# Replacements in a minibinder against an ACT domain-containing protein

The target was an ACT domain-containing protein, or possibly one domain of it.

Target sequence: MNYSLSICMTDRPEVLNRITSICFRRDIRVIALHGQSEGEQFNLTLEVALRSGQNIHTVIKQLEKPITVLSVVNNTTQEVL

Starting binder sequence: SIEAIVTLGDGRRYVVPLEERFPNIRSERGELSDEVVQYFRDFVDELRRETGIPDPRFDLVARPN

Predicted structure:
């Protein structure tokens, strides 16, 4: 199941690595990273593929843990099958 | 394949040469490795430092095939 997450965070050098390390440690497949710095904020679009048994709400909770992360929003557009 | 592109705030566009640093960049899992992401981030930081241009945008995409 593929998800698209919008992550707003403080624009610091270590923040991207912190996000991707959480993903790698939890065996979350990262498909794409799209980033944009805007002043002192950094807006990241993170595209992930979750395996059977992984829960998007748990993933979001883990991604919100760093103090530099301001918000995580699930912006996944649901496709009609 | 992995597409790694940095666009600086003035519109200058750089393709990050991942294949030169990581000859086997695509893994069997088809995902971005922590080492690749770190190298990419360091490249962006160095460009920002060398140029002094703010507000970089970047796209790091793992594509099948």
């Amino acid at each position: 199941m593929n998800y698209s997450l919008s992550i707003c965070m403080t624009d610091r050098p270590e923040v991207l690595n912190r996000i991707t390390s959480i993903c790698f440690r939890r065996d979350i497949r990262v498909i794409a990273l799209h980033g944009q710095s805007e002043g002192e904020q950094f807006n990241l679009t993170l595209e992930v593929a979750l395996r059977s048994g992984q829960n998007i709400h748990t993933v979001i909770k883990q991604l919100e843990k760093p103090i530099t992360v301001l918000s995580v929003v699930n912006n996944t557009t649901q496709e009609v099958l | 394949s992995i597409e790694a592109i940095v666009t600086l705030g003035d519109g200058r566009r750089y393709v990050v040469p991942l294949e030169e640093r990581f000859p086997n960049i695509r893994s069997e899992r088809g995902e971005l490795s922590d080492e690749v992401v770190q190298y990419f981030r360091d490249f962006v930081d160095e460009l920002r430092r060398e140029t002094g241009i703010p507000d970089p945008r970047f796209d790091l995409v793992a594509r099948p095939n």

Everything said here about structures and binding comes from computational prediction, not measurement.

## Mutant 1: Leu32Ala + Asp59Pro + Leu60Ile

We begin with three replacements. The binder's loop residue Leu32 grazed target Phe24, Val30, Ile31 and Leu33. In its third strand, Asp59 lay against target His34 and hydrogen-bonded to it, while Leu60 met target Leu33 through packing and backbone pairing.

Predicted affinity showed a large decline from the parent sequence, meaning the best design so far, which was kept. No reliable complex emerged. Proline lacks an amide hydrogen and may have disrupted the strand, but we cannot separate the three effects.

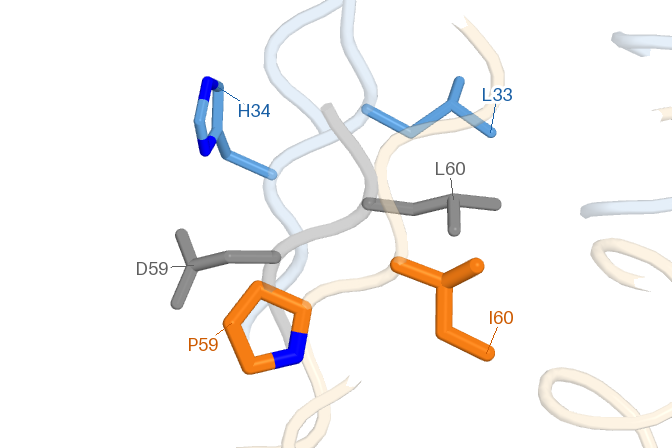
Leu60Ile and Asp59Pro are laid onto the parent's pose near target Leu33 and His34, with old side chains gray, new ones orange and target residues blue. Only one of the repeated predictions is pictured each time, with dashes for its possible hydrogen bonds; some don't hold up in repeat predictions, and the text doesn't count them.

## Mutant 2: Arg29Trp + Asp59Phe + Val61Leu

The binder's Arg29, in a loop, formed a salt bridge with target Asp27 and a backbone hydrogen bond to the target's own Arg29. Along the binder's strand, Asp59 engaged target His34 and Val61 rested on target Ala32.

Given these replacements, predicted binding dropped steeply. The binder could not be placed with confidence. Trading charged, interacting side chains for bulky aromatics is a plausible cause, though no single replacement can be blamed.

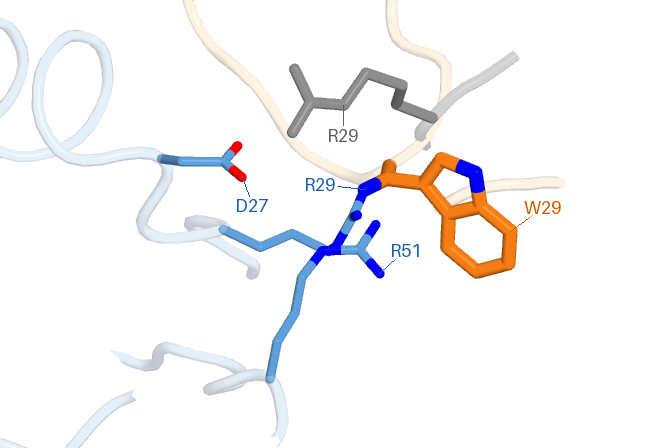
Arg29Trp is shown with target Asp27, Arg29 and Arg51.

## Mutant 3: Leu60Lys

Now consider a single replacement at binder Leu60, the strand residue that lay against target Leu33 and paired with its backbone.

Following Leu60Lys, the binder was expected to hold the target far less tightly. It found no convincing pose. Lysine can make the same backbone bonds as leucine, so the likely trouble was a charge pressed against a hydrophobic surface.

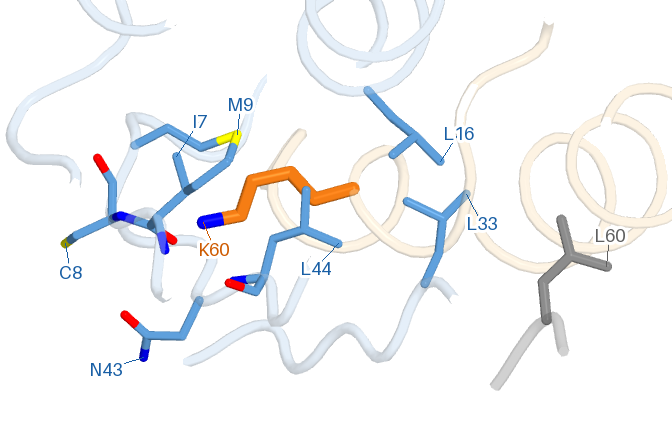
Leu60Lys is laid onto the parent's pose among target residues including Met9, Leu16, Leu33 and Leu44.

## Mutant 4: Leu60Phe

Here the same binder leucine, the partner of target Leu33, became phenylalanine, which is also hydrophobic but larger and flatter.

The computed affinity fell far below that of the parent sequence. With no dependable complex to inspect, we can only infer that being hydrophobic was not enough. The ring may have been too bulky to let the two backbones pair.

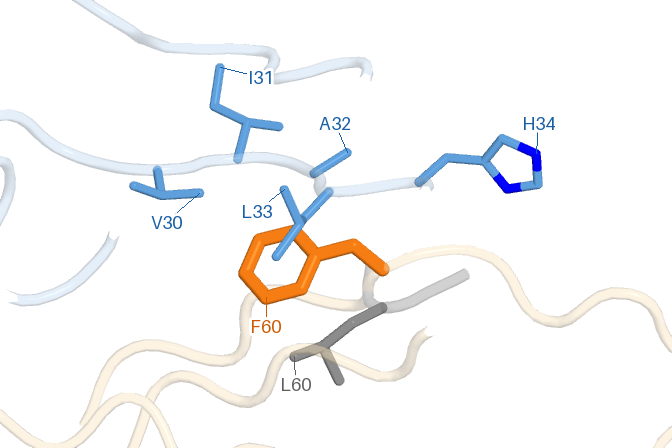
Leu60Phe appears beside the target stretch from Val30 to His34.

## Mutant 5: Gly30Tyr + Leu32Tyr + Asp59Leu

In the binder's loop, Gly30 brushed target Arg29, and Leu32 lightly touched the patch around target Val30 and Ile31. Both became tyrosine, while binder Asp59, the hydrogen-bonding partner of target His34, became leucine.

Modelled binding, with these changes, dropped sharply. No trustworthy arrangement of the chains was found. The rings might have crowded the loop, and a leucine side chain cannot hydrogen-bond to histidine, but these explanations remain entangled.

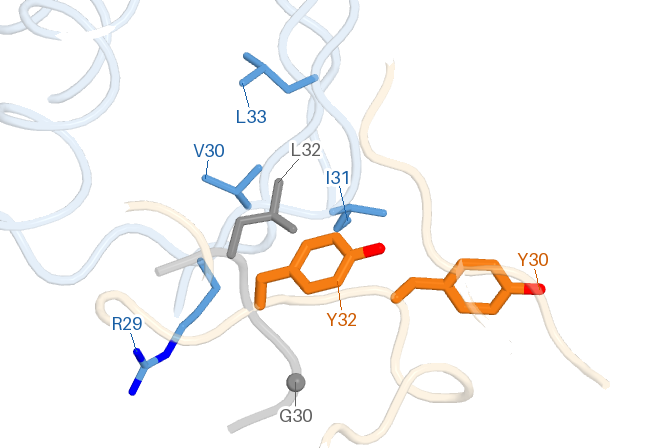
Leu32Tyr and Gly30Tyr are shown with target Arg29, Val30, Ile31 and Leu33.

## Mutant 6: Glu31Arg + Asp55Asn + Leu60Gln

Two binder loop residues changed along with Leu60, the neighbor of target Leu33. Binder Glu31 leaned on target Arg29, and binder Asp55 touched target Ser37 and hydrogen-bonded to the backbone of target Gly39.

After these replacements, the binder was predicted to bind much more weakly. Its position on the target was uncertain. A polar residue at 60 could be enough to explain that, judging by the lysine mutant, although the new arginine may also have repelled target Arg29.

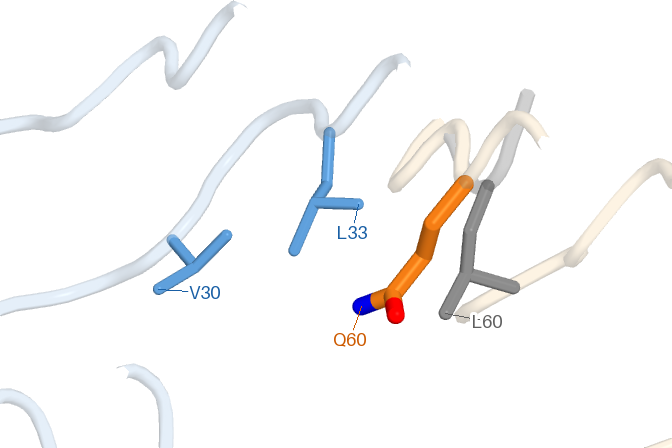
Leu60Gln is shown with target Val30 and Leu33.

## Mutant 7: Arg41Leu

Let us turn to the binder's first helix, where Arg41 lay against Leu16 in a helix of the target.

Predicted affinity showed a large improvement, and this mutant became the parent sequence. Leu41 contacted the same target leucine. The partner had not changed, so the gain probably came from chemistry: leucine could cover a hydrophobic spot without drawing a charged group away from water.

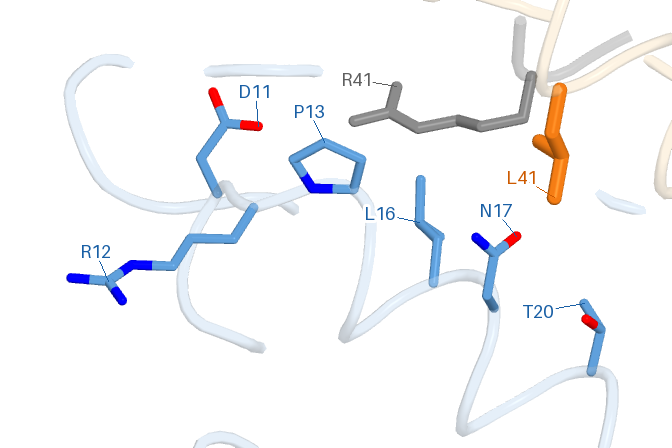
Arg41Leu appears among target residues including Arg12, Pro13, Leu16 and Thr20.

## Mutant 8: Leu60Lys

With Leu41 in place, lysine again replaced binder Leu60, which still packed and paired with target Leu33.

Computed binding, given Leu60Lys, dropped a long way. Once more there was no credible pose. The improved helix evidently could not compensate for a charge at this point in the strand.

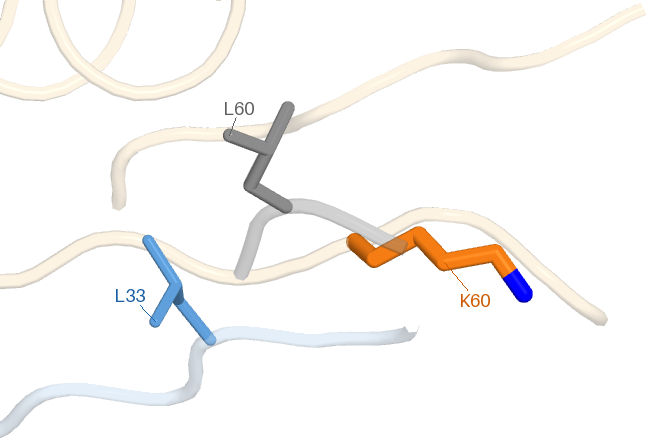
Leu60Lys is laid onto the parent's pose beside target Leu33.

## Mutant 9: Val37Asp

One helical turn from Leu41, binder Val37 nestled against target Thr20, Phe24 and Leu33.

Following Val37Asp, the binder was expected to bind far less tightly. The complex could not be modelled reliably. Aspartate is close to valine in size, which suggests that the cost lay in burying a charge in a largely nonpolar patch.

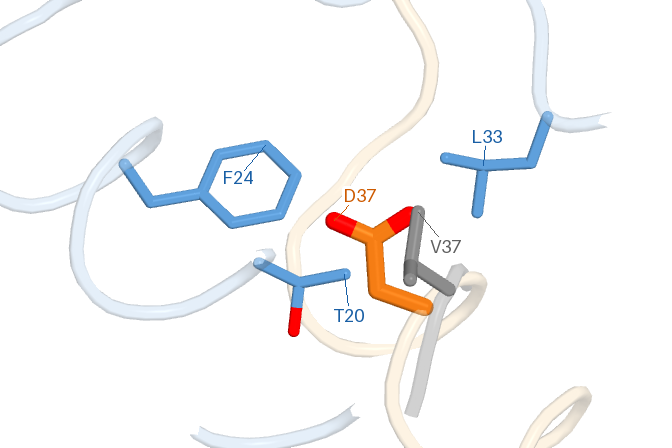
Val37Asp is laid onto the parent's pose near target Thr20, Phe24 and Leu33.

## Mutant 10: Val61Phe

Back on the binder's third strand, phenylalanine replaced Val61, which sat against target Ala32.

The affinity prediction was a decline from the parent sequence. Phe61 reached target His34 as well as Ala32, and binder Glu31 gained packing against target Arg29. However, binder Ala62 lost its backbone pairing with target Ile31. The ring may have made room for itself by lifting the end of the strand.

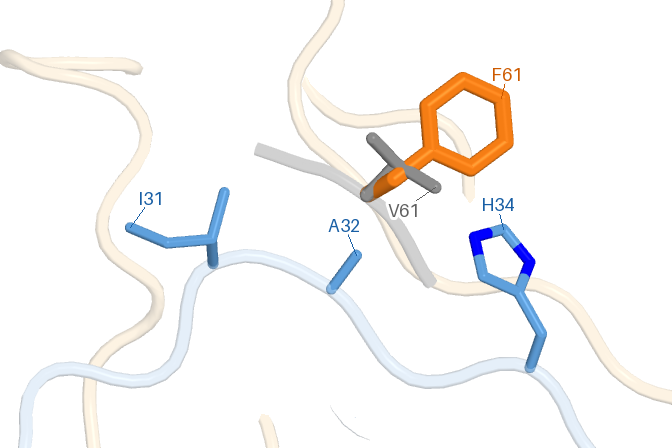
Val61Phe is shown with target Ile31, Ala32 and His34.

## Mutant 11: Gln38Arg

In the binder's helix, Gln38 hydrogen-bonded to target Asn17. It became the longer, positively charged arginine.

Predicted binding, with this replacement, stayed about level, and the parent sequence was retained. Arg38 made no consistent contact with the target. Presumably the original hydrogen bond had contributed little, as often happens where water can take over.

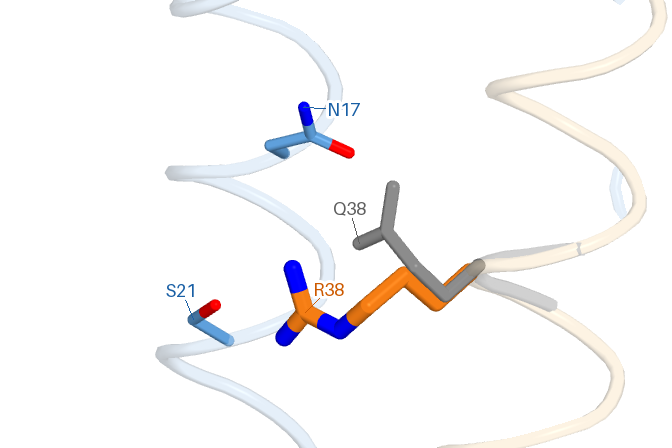
Gln38Arg is shown with target Asn17 and Ser21.

## Mutant 12: Val37Trp

We return to binder Val37 and its neighbors, target Thr20, Phe24 and Leu33, this time with a large aromatic replacement.

With Val37Trp, the binder was predicted to hold on much less tightly. Trp37 touched target Phe24, Val30, Ala32 and Leu33, but not Thr20. Binder Leu32 lost its backbone pairing with target Val30 and its packing against Ile31, and binder Arg48 lost a hydrogen bond to target Ser37. The ring probably acted as a wedge. Together with the aspartate result, this suggests a site suited to something both small and nonpolar.

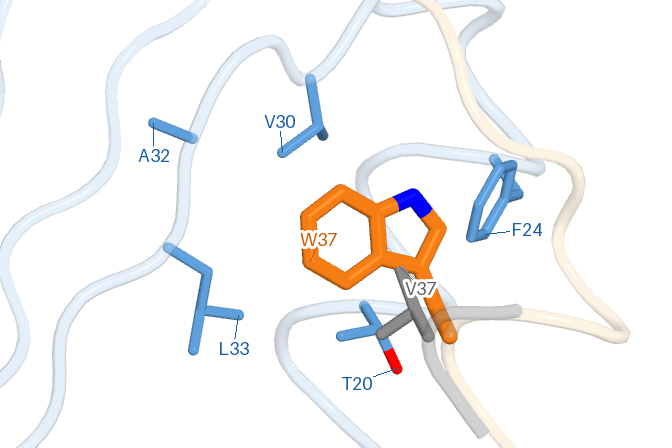
Val37Trp appears with target Thr20, Phe24, Val30, Ala32 and Leu33.

## Mutant 13: Ala62Leu

Toward the end of the binder's strand, Ala62 paired with the backbone of target Ile31.

Computed affinity declined relative to the parent sequence. Leu62 kept the pairing and added packing against Ile31. Binder Gly30 and Glu31 also gained contacts with target Arg29, and binder Gln38 hydrogen-bonded to target Thr20. These contacts do not explain the decline.

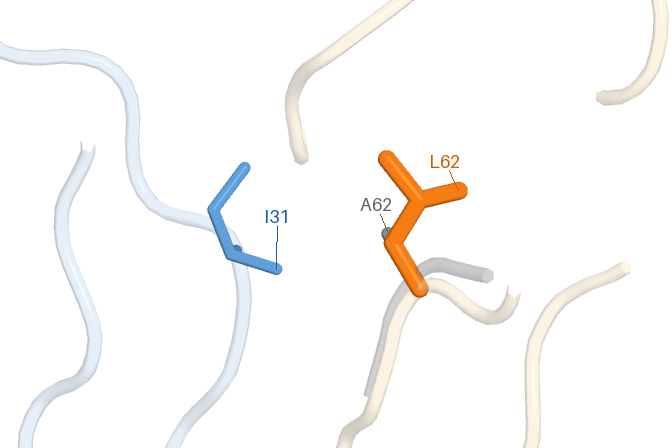
Ala62Leu is shown beside target Ile31.

## Mutant 14: Glu31Asp + Asp34Glu + Arg48Ser

In the parent sequence, loop residue Glu31 formed a salt bridge with target Arg29. In the binder's helix, Asp34 rested on target Phe24, while Arg48 made a salt bridge with target Asp11 and a hydrogen bond to target Ser37.

Given these replacements, predicted binding rose, and all three entered the parent sequence. Asp31 kept the salt bridge and packed against target Arg29, Glu34 stayed on target Phe24, and Ser48 had no lasting target contact. Binder Asp45 gained a salt bridge with target Arg12, while binder Pro56 lost its packing and backbone pairing with target Ser37. Removing Arg48 may have freed Asp45 for its new partner, but this mutant alone cannot assign the credit.

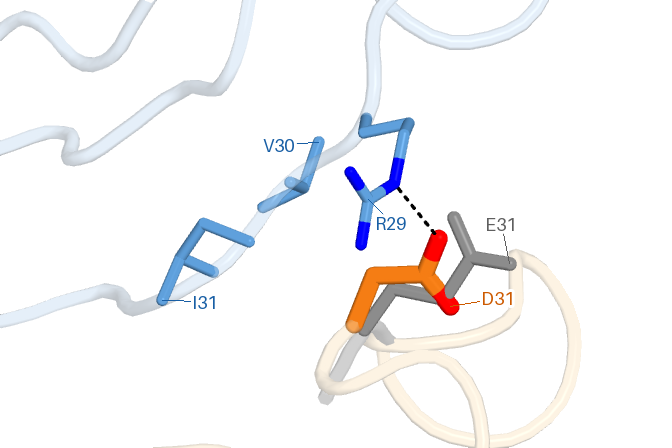
Glu31Asp is shown with target Arg29, Val30 and Ile31.

## Mutant 15: Asp31Glu

This replacement restored glutamate at binder position 31, where aspartate lay against target Arg29 and paired with its charge.

Following Asp31Glu, the binder was expected to bind about as tightly as the parent sequence, which kept Asp31. Glutamate made the same contacts, although binder Arg29 lost its backbone hydrogen bond to target Arg29. Either acid seemed to serve, so the previous gain probably came from position 34, position 48 or both.

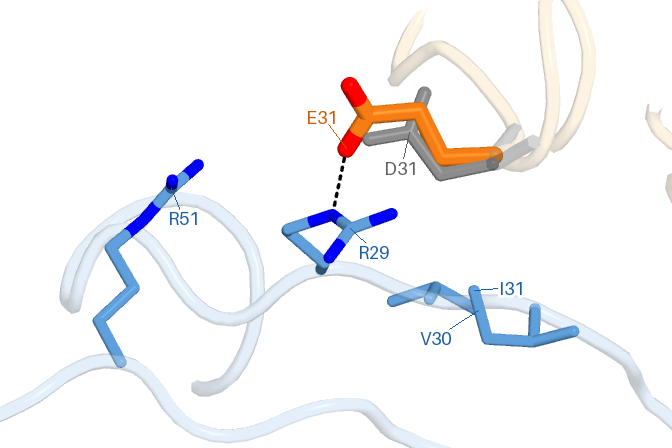
Asp31Glu appears with target Arg29, Val30, Ile31 and Arg51.

## Mutant 16: Pro56Val

At the start of the binder's third strand, Pro56 now only skimmed target Gly35, Gln36, Ser37 and Phe42.

Predicted affinity improved over the parent sequence, and the replacement was carried forward. Val56 packed against target Arg12 and Phe42 and restored backbone hydrogen bonding with target Ser37. Binder Asp45 exchanged its salt bridge to target Arg12 for packing against target Pro13. Valine favors strands and has the amide hydrogen that proline lacks, so both backbone and side chain probably helped.

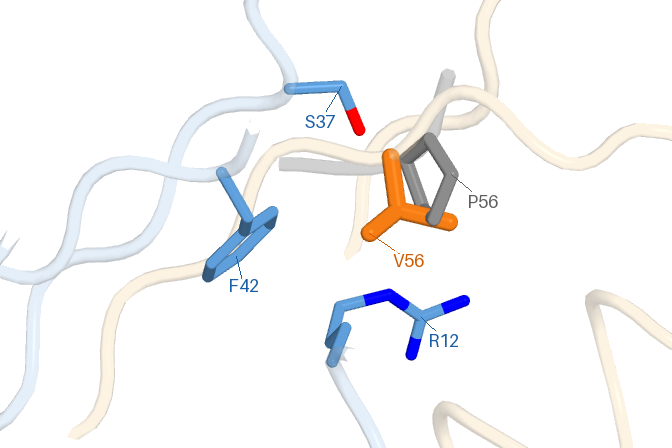
Pro56Val is shown with target Arg12, Ser37 and Phe42.

## What this target wants from a binder

The best design overall was mutant 16, carrying Glu31Asp + Asp34Glu + Arg41Leu + Arg48Ser + Pro56Val. It was predicted to bind far better than the start, with a confidently modelled interface.

Final binder sequence: SIEAIVTLGDGRRYVVPLEERFPNIRSERGDLSEEVVQYFLDFVDELSRETGIPDVRFDLVARPN

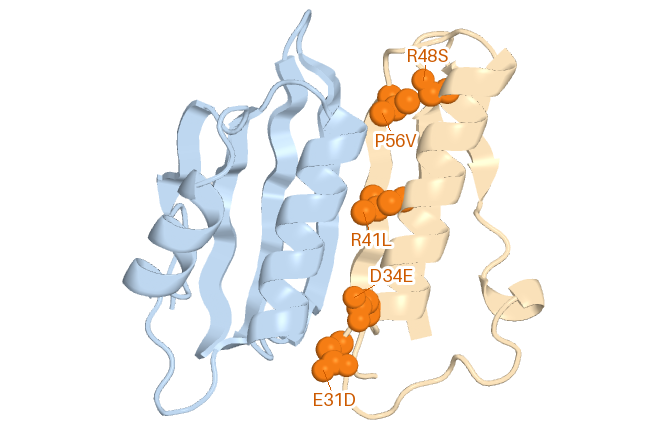
The whole final complex is shown with the target pale blue, the binder pale orange and the side chains that differ from the start as orange spheres.

The predictions favored a binder strand, residues 56 to 62, paired along the target's backbone from Ser37 to Ile31. They preferred valine to proline at binder position 56, leucine at 60, and the modestly sized Val61 and Ala62. Binder Phe58 lay among target Leu16, Leu33, Phe42 and Leu44, and binder Asp59 hydrogen-bonded to target His34, but neither was tested on its own.

On the binder's helix, the predictions favored a small nonpolar residue at 37, facing target Thr20, Phe24 and Leu33, and leucine at 41, facing target Leu16. In the loop, Leu32 paired with target Val30, and either acid at 31 suited target Arg29. The polar contacts of binder Gln38 and Arg48 appeared dispensable, the latter at least alongside its companion replacements.

They disfavored the charged residues tried at binder positions 37, 41 and 60, and extra bulk at 37, 60, 61 and 62, even where the larger side chain touched more of the target.